# Mutating a minibinder against a Streptomyces IrrE-like protein

The target was an IrrE N-terminal-like domain-containing protein from Streptomyces, and the sequence used may be just one domain of it. The site comprised two helical stretches, their adjoining loops and part of the N-terminal segment.

Target: MELNMPTFDPEAELEKLSVPIQYLPLHDVLAAWDAEHGKVYCTLGLSPIQKRCALTHELAHIALKHQRCAFGDDSLTTLASISQERTAEMWAARKLITSVQLAVARESGLQPAAIARELEITPRIYRARLLAEQYDEQRWLGTDLELVGCS

Starting binder, with 68 residues and three helices: YPAADDGDAWGEEWERAFDLAFALADEIKDDPELYEQLLSLAKNGRNPKIRRRAQLFVEAYRIVMASQ

In silico complex, binder last:
């Protein structure tokens, strides 16, 4: 049993999209999205937590329609890839950690490692969720930012 | 002149719970799954600190929604 609470299930979501998952040894990555063949690869031996986080990250690439940047500048291609990975990680973090889970966890007084364990996600995903929340909070405080900017 | 200091009734825990309830009320109202997740944390969270914070949040959220 991975969790006793309702949680986001990336395997179920990939099944709804008719995207198969192939489990096989991978060397440098935990999972990968193969857009050309419409399938996800996932390495063997992952803990349930690692698998859930890795598969949700690949699902993010599908949901966000990430393709390789077709435009040819190597520097721009590299920056676009970094941006796509950051965006995918935050998307995955928002699916894996809802706003109510985050709110409760941040007020608990637990250290980040204990929060990650309680929510059954990796510390990396927790950090990504905090970053995503920062962006959302700035939208909520947009009027206050305008007032500060007028000074 | 402000009202008497009532730190126990309004304590920092409750102030934070109400702040979160106001900030998230529309999102929770628009997505019933979020309310169910909050209730699940309050009932089934493995860590007692998580359960306590979720319980305060449930109470604050119900009060906020009743006042709107």
């Amino acid at each position: 049993m991975e969790l006793n609470m309702p949680t986001f299930d990336p395997e179920a979501e990939l099944e709804k999209l008719s995207v198969p998952i192939q489990y096989l040894p991978l060397h440098d990555v935990l999972a990968a999205w193969d857009a050309e063949h419409g399938k996800v690869y996932c390495t063997l031996g992952l803990s349930p937590i690692q698998k859930r986080c890795a598969l949700t990250h690949e699902l993010a690439h599908i949901a966000l329609k990430h393709q390789r940047c077709a435009f040819g500048d190597d520097s721009l291609t590299t920056l676009a890839s970094i941006s796509q990975e950051r965006t995918a990680e935050m998307w995955a973090a928002r699916k894996l950690i809802t706003s109510v889970q985050l709110a409760v966890a941040r007020e608990s007084g637990l250290q980040p490692a204990a929060i990650a364990r309680e929510l059954e996600i990796t510390p990396r995903i927790y950090r990504a969720r905090l970053l995503a929340e920062q962006y959302d909070e700035q939208r909520w405080l947009g009027t206050d930012l305008e007032l500060v900017g007028c000074s | 002149y402000p009202a008497a200091d009532d730190g126990d009734a309004w304590g920092e825990e409750w102030e934070r719970a109400f702040d979160l309830a106001f900030a998230l009320a529309d999102e929770i109202k628009d997505d019933p799954e979020l309310y169910e997740q909050l209730l699940s944390l309050a009932k089934n969270g493995r860590n007692p600190k998580i359960r306590r914070r979720a319980q305060l949040f449930v109470e604050a959220y119900r009060i906020v929604m009743a006042s709107q």

All structures and binding effects described here were predicted by computer, not measured. Each mutant was made from and compared with the parent, the best design up to that point. Mutations always refer to the binder.

## L41R + G45D

L41, in helix 2, lay against target M5, Q101 and V104, while loop residue G45 only grazed target E118. The pair was expected to hurt binding. The mutant could not be placed reliably on the target. Arginine may have suited the partly hydrophobic patch poorly, or aspartate may have repelled E118.

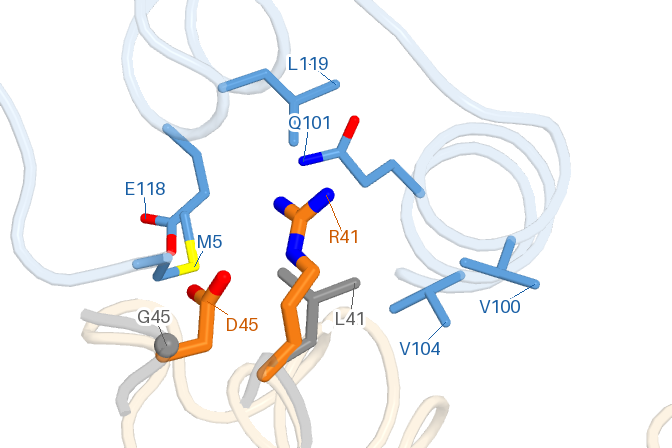
L41R + G45D overlaid on the parent's pose near target M5, Q101, V104 and E118, with old side chains gray, new ones orange and target residues blue. Dashes in these pictures mark polar contacts in a single prediction; the discussion ignores those that don't recur across predictions.

## L38Y + N47M

L38, in helix 2, touched target V100. Loop residue N47 met target L110 and hydrogen-bonded through its backbone to target E118. These mutations were expected to hurt, and no dependable pose emerged. Tyrosine may have been too bulky beside V100, but methionine could also have been responsible.

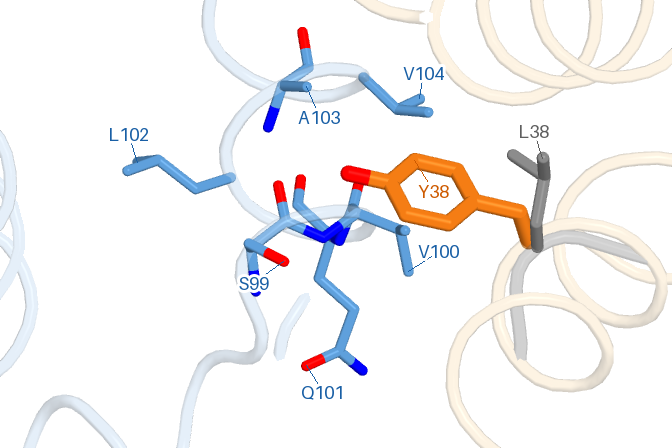
L38Y overlaid on the parent's pose near target V100, A103 and V104.

## L34V

L34 rested on target T98 and V100 from helix 2. Valine here was expected to hurt binding, leaving the binder's position uncertain. Being shorter and less favorable in helices than leucine, it probably supported this hydrophobic contact less well.

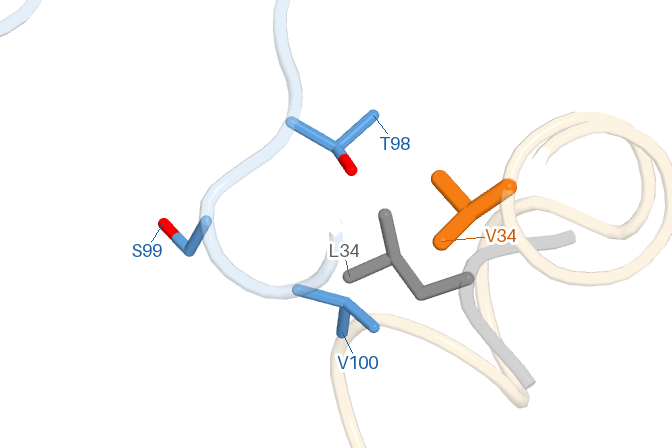
L34V beside target T98, S99 and V100.

## E27N + L41V

E27, in helix 1, hydrogen-bonded to target S99, and L41 covered target M5, Q101 and V104. The expected effect was to hurt binding, with no trustworthy pose. Both replacements were shorter, so either might have fallen short of its partners.

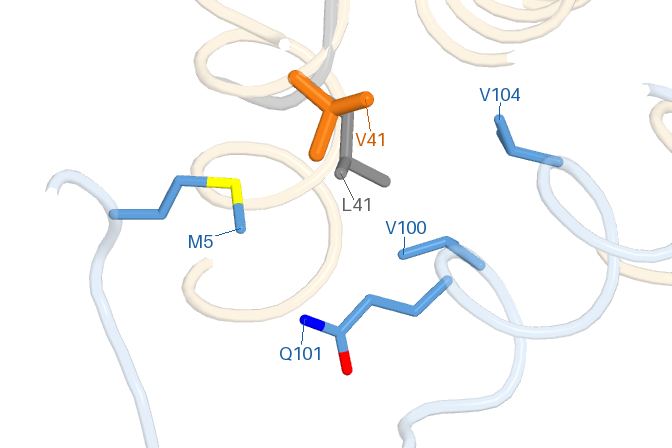
L41V overlaid on the parent's pose near target M5, V100, Q101 and V104.

## N47Y

N47 touched target L110 from the loop before helix 3, with its backbone bonded to target E118. Tyrosine was expected to help greatly, and this mutant became the parent.

Y47 kept the backbone bond and spread across target L110, A114 and E118. Its ring probably covered hydrophobic surface that the small, polar asparagine had left exposed. The gain came even though binder L41 lost target M5 and binder R46 lost one hydrogen bond to the backbone of target E118.

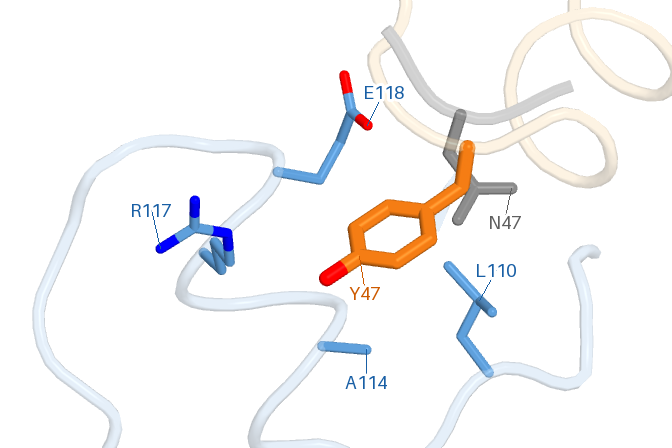
N47Y among target L110, A114, R117 and E118.

## Q37Y + Y47N

Q37, in helix 2, touched target T7 and hydrogen-bonded to target T98, while Y47 covered target L110, A114 and E118. The combination was expected to hurt badly, and the model found no convincing placement. Giving up the ring at 47 probably contributed, which left the effect of Y37 unresolved.

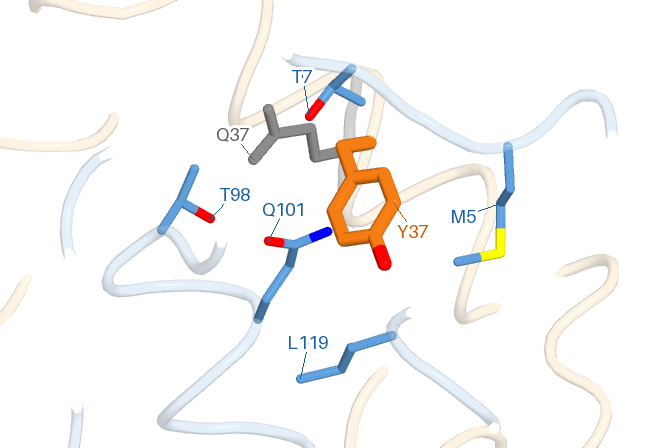
Q37Y overlaid on the parent's pose near target T7, T98 and Q101.

## Q37I + R53K

Q37 contacted target T7 and T98, and R53, in helix 3, lay along target V104 and E107. Together the mutations were expected to help, and both were carried forward.

I37 gave up the hydrogen bond and sat against target V100 and Q101, while K53 retained only target E107. Binder L24 gained target V100, although the binder lost its L38 and F57 contacts and the R46 salt bridge. Hydrophobic cover over V100 was a plausible benefit, but neither mutation was tested alone.

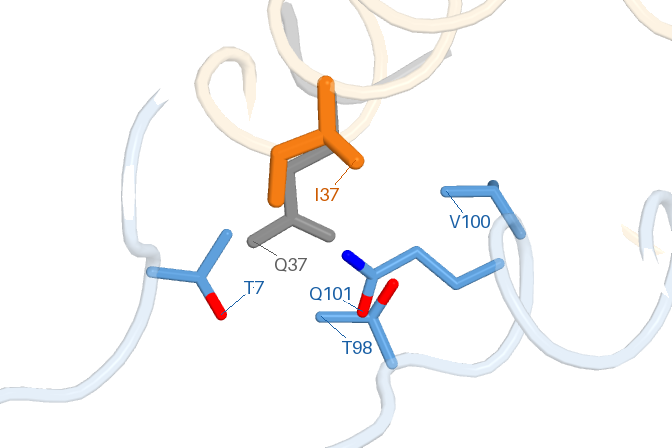
Q37I beside target T7, T98, V100 and Q101.

## R16I

R16, in helix 1, touched target E107, with which it had formed a salt bridge in the starting design. This swap was expected to hurt. Isoleucine still reached E107, but binder L20 no longer did. A positive side chain likely suited the glutamate better, even without a steady salt bridge.

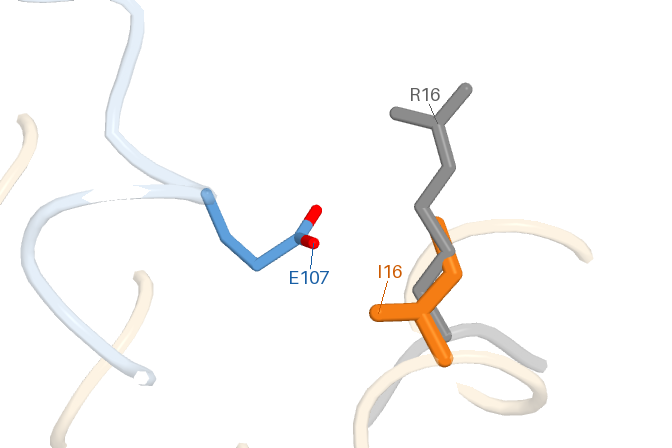
R16I next to target E107.

## Y47L

In this parent, Y47 contacted target L110, A114, R117 and E118 and held the backbone bond to E118. Leucine was expected to hurt binding. It lost R117 and that bond, and binder K49 and I50 came away from target S108. Hydrophobicity alone appeared insufficient, and the ring's reach or flat shape probably mattered.

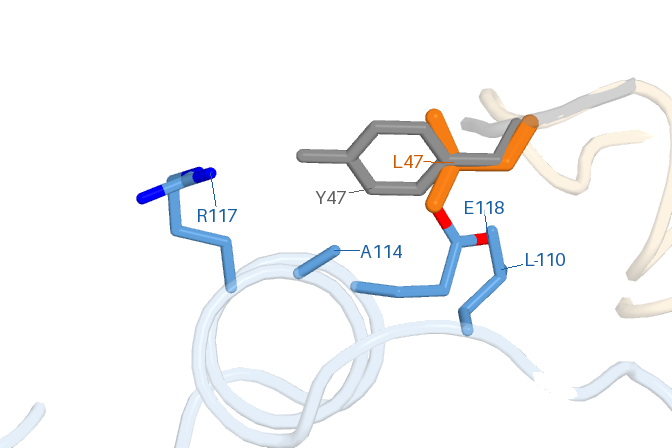
Y47L among target L110, A114, R117 and E118.

## G45K + A54W

G45 lay at the fringe of target E118, and A54, in helix 3, touched target V104. A large effect was expected, and it was to hurt binding. No reliable complex was obtained. Tryptophan may have overfilled the space by V104, or replacing glycine may have strained the loop.

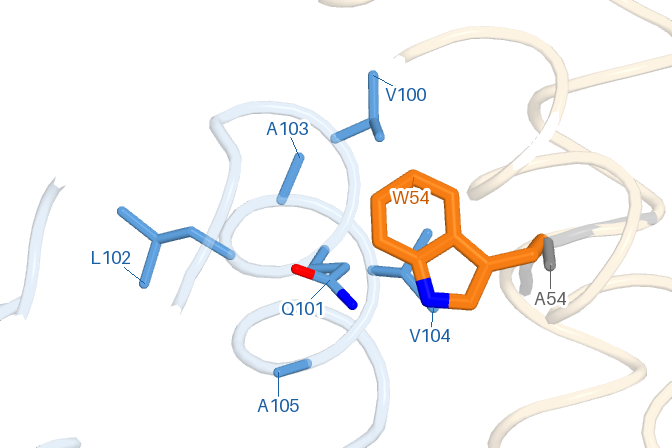
A54W overlaid on the parent's pose near target V100, A103 and V104.

## Y47N

Y47 spanned target L110, A114, R117 and E118. Restoring asparagine on its own was expected to hurt. N47 kept only L110 and the backbone bond to E118, and binder K49 lost target S108. Binder R46 regained its salt bridge with target E120, but that apparently could not replace the ring's broad contact.

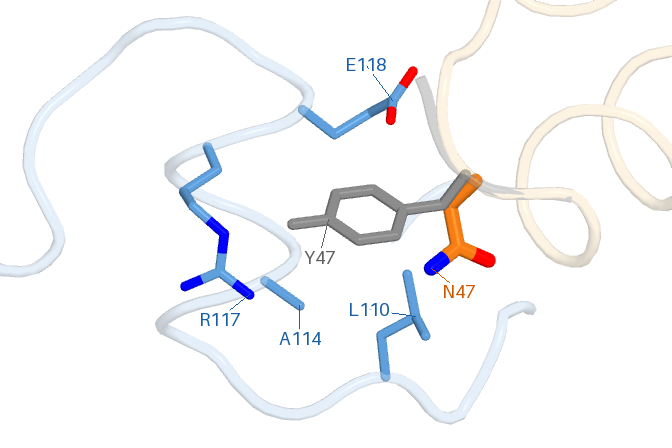
Y47N among target L110, A114, R117 and E118.

## L38M + A54P

L38 by now only brushed target V100 and V104, while A54 sat against V104. This mutant was expected to hurt binding severely and had no well-defined pose. Proline lacks the backbone NH that a helix needs, making it the likelier cause, though methionine was not cleared.

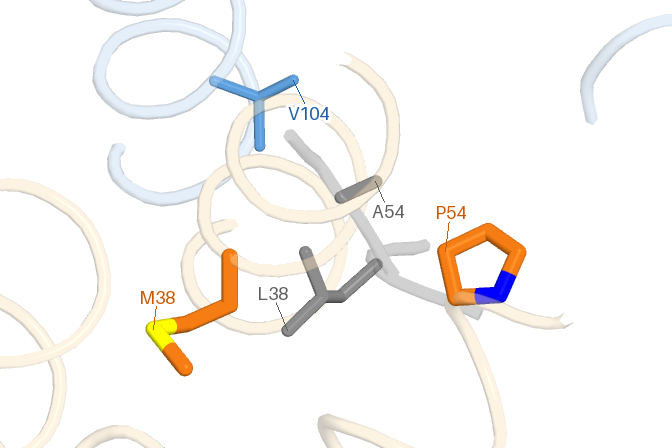
L38M + A54P overlaid on the parent's pose near target V104.

## L20I + L41M

L20, in helix 1, met target A103 and E107, and L41 met target Q101 and V104. The two mutations were expected to help, so the mutant became the parent.

I20 kept only E107, and M41 kept both partners. Binder R46 bonded to the backbone of target R117 and recovered target E120, binder K53 reached target V104, and binder I50 lost target S108. Flexible methionine may have let the neighboring loop settle, but the credit belonged to the pair.

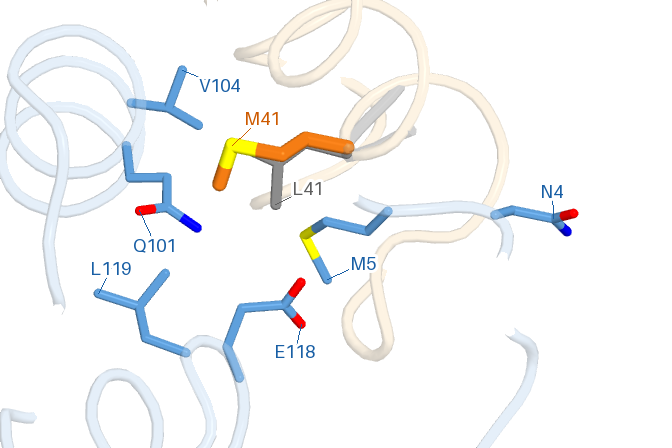
L41M near target M5, Q101, V104 and E118.

## K49Y + A54S

In helix 3, K49 touched target L110 and A54 touched target V104. These changes were expected to hurt substantially. Y49 added target S108 and S54 stayed on V104, but binder R46 lost its bond to target R117 and binder K53 left V104. A hydroxyl against valine may have been costly, or the ring may have displaced nearby contacts.

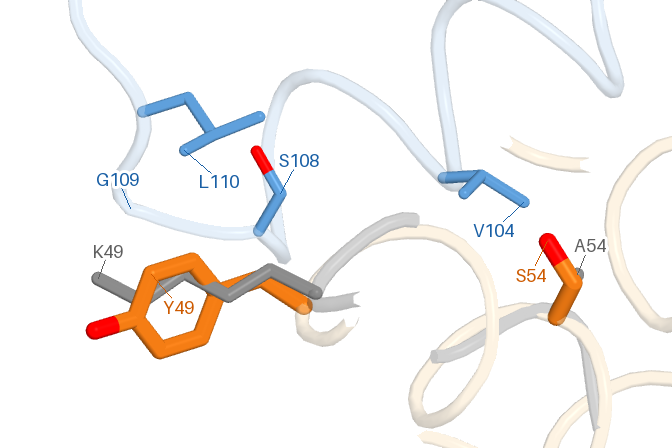
K49Y + A54S beside target V104, S108, G109 and L110.

## D6E + S40D

Loop residue D6 had no lasting contact with the target, and S40, in helix 2, touched target M5. The pair was expected to make little difference, and the parent was kept. E6 made no steady contact either. D40 shifted to target L3 and N4, bonding to the N4 backbone, while binder L24 lost target V100. Gains and losses may have cancelled.

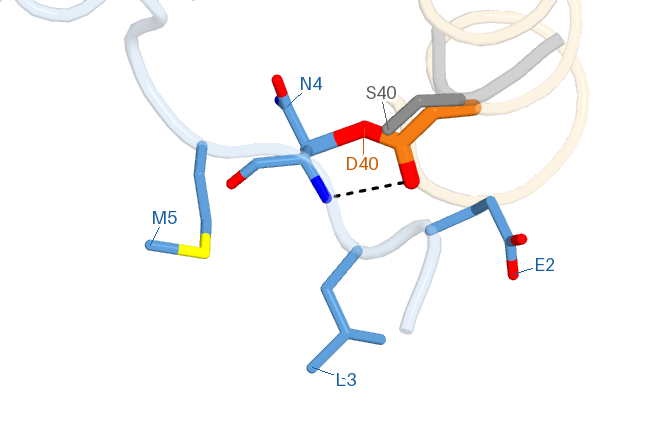
S40D beside target E2, L3, N4 and M5.

## I28T + K49R

I28, in helix 1, leaned on target V100, and K49 on target L110. The mutations were expected to hurt considerably. T28 made no steady contact, whereas R49 added target S108 and a hydrogen bond to the backbone of target G109. Uncovering V100 was a plausible cause, although both mutants that replaced K49 fared poorly despite extra contacts there.

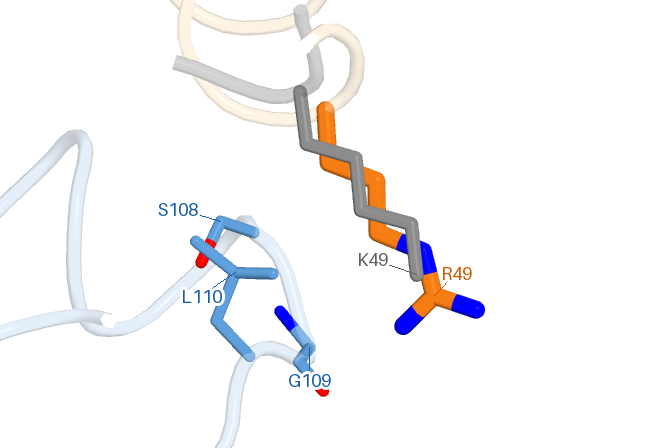
K49R beside target S108, G109 and L110.

## I37Y

I37 fitted against target P6, V100 and Q101. Tyrosine was expected to hurt binding a great deal. It bonded to the backbone of P6 and touched P6, Q101 and target T98, but lost V100. The ring was probably too large to sit where isoleucine had, and the new hydrogen bond did not compensate.

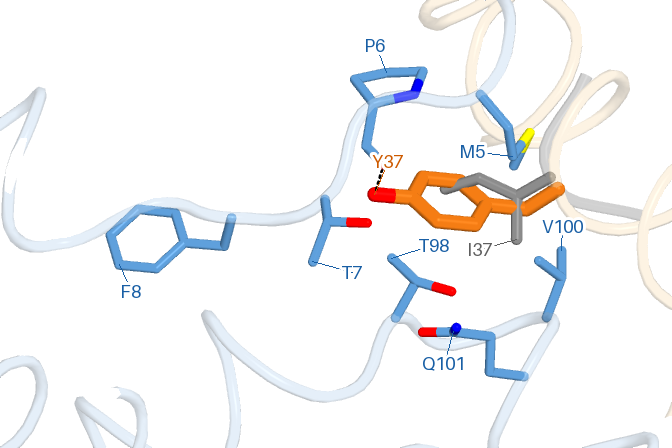
I37Y near target P6, T98, V100 and Q101.

## The final design

The best design carried L20I + Q37I + L41M + N47Y + R53K. It was expected to bind far better than the start, and its interface was predicted with confidence.

Final binder: YPAADDGDAWGEEWERAFDIAFALADEIKDDPELYEILLSMAKNGRYPKIRRKAQLFVEAYRIVMASQ

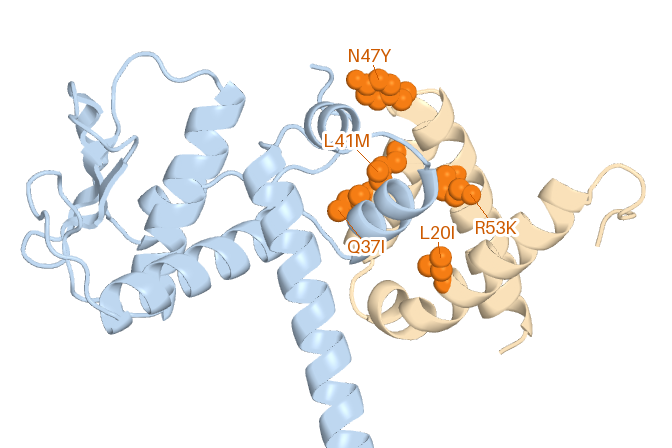
The final complex, with the target pale blue, the binder pale orange and side chains that differ from the start as orange spheres.

## What the predictions favored

The clearest preference was for tyrosine at binder position 47, covering target L110, A114 and E118 and hydrogen-bonding to target R117 in the final model. Both leucine and asparagine did worse. Next to it, binder R46 paired with target E120.

Target V100 and V104 formed a hydrophobic center. Binder L24, I28, L34 and I37 surrounded V100, and binder M41, I50, A54 and F57 covered V104. Single mutations favored leucine over valine at 34 and isoleucine over tyrosine at 37. Paired mutations suggested, less firmly, keeping isoleucine at 28, methionine or leucine at 41, lysine at 49 and alanine at 54.

At the edges, the predictions favored arginine over isoleucine at binder position 16, facing target E107, and binder E27 kept its bond to target S99. The changes to avoid were shortening the side chains around V100, adding bulk at 37 and, probably, putting large, polar or helix-breaking residues against V104. An extra hydrogen bond was not in itself enough to improve predicted binding.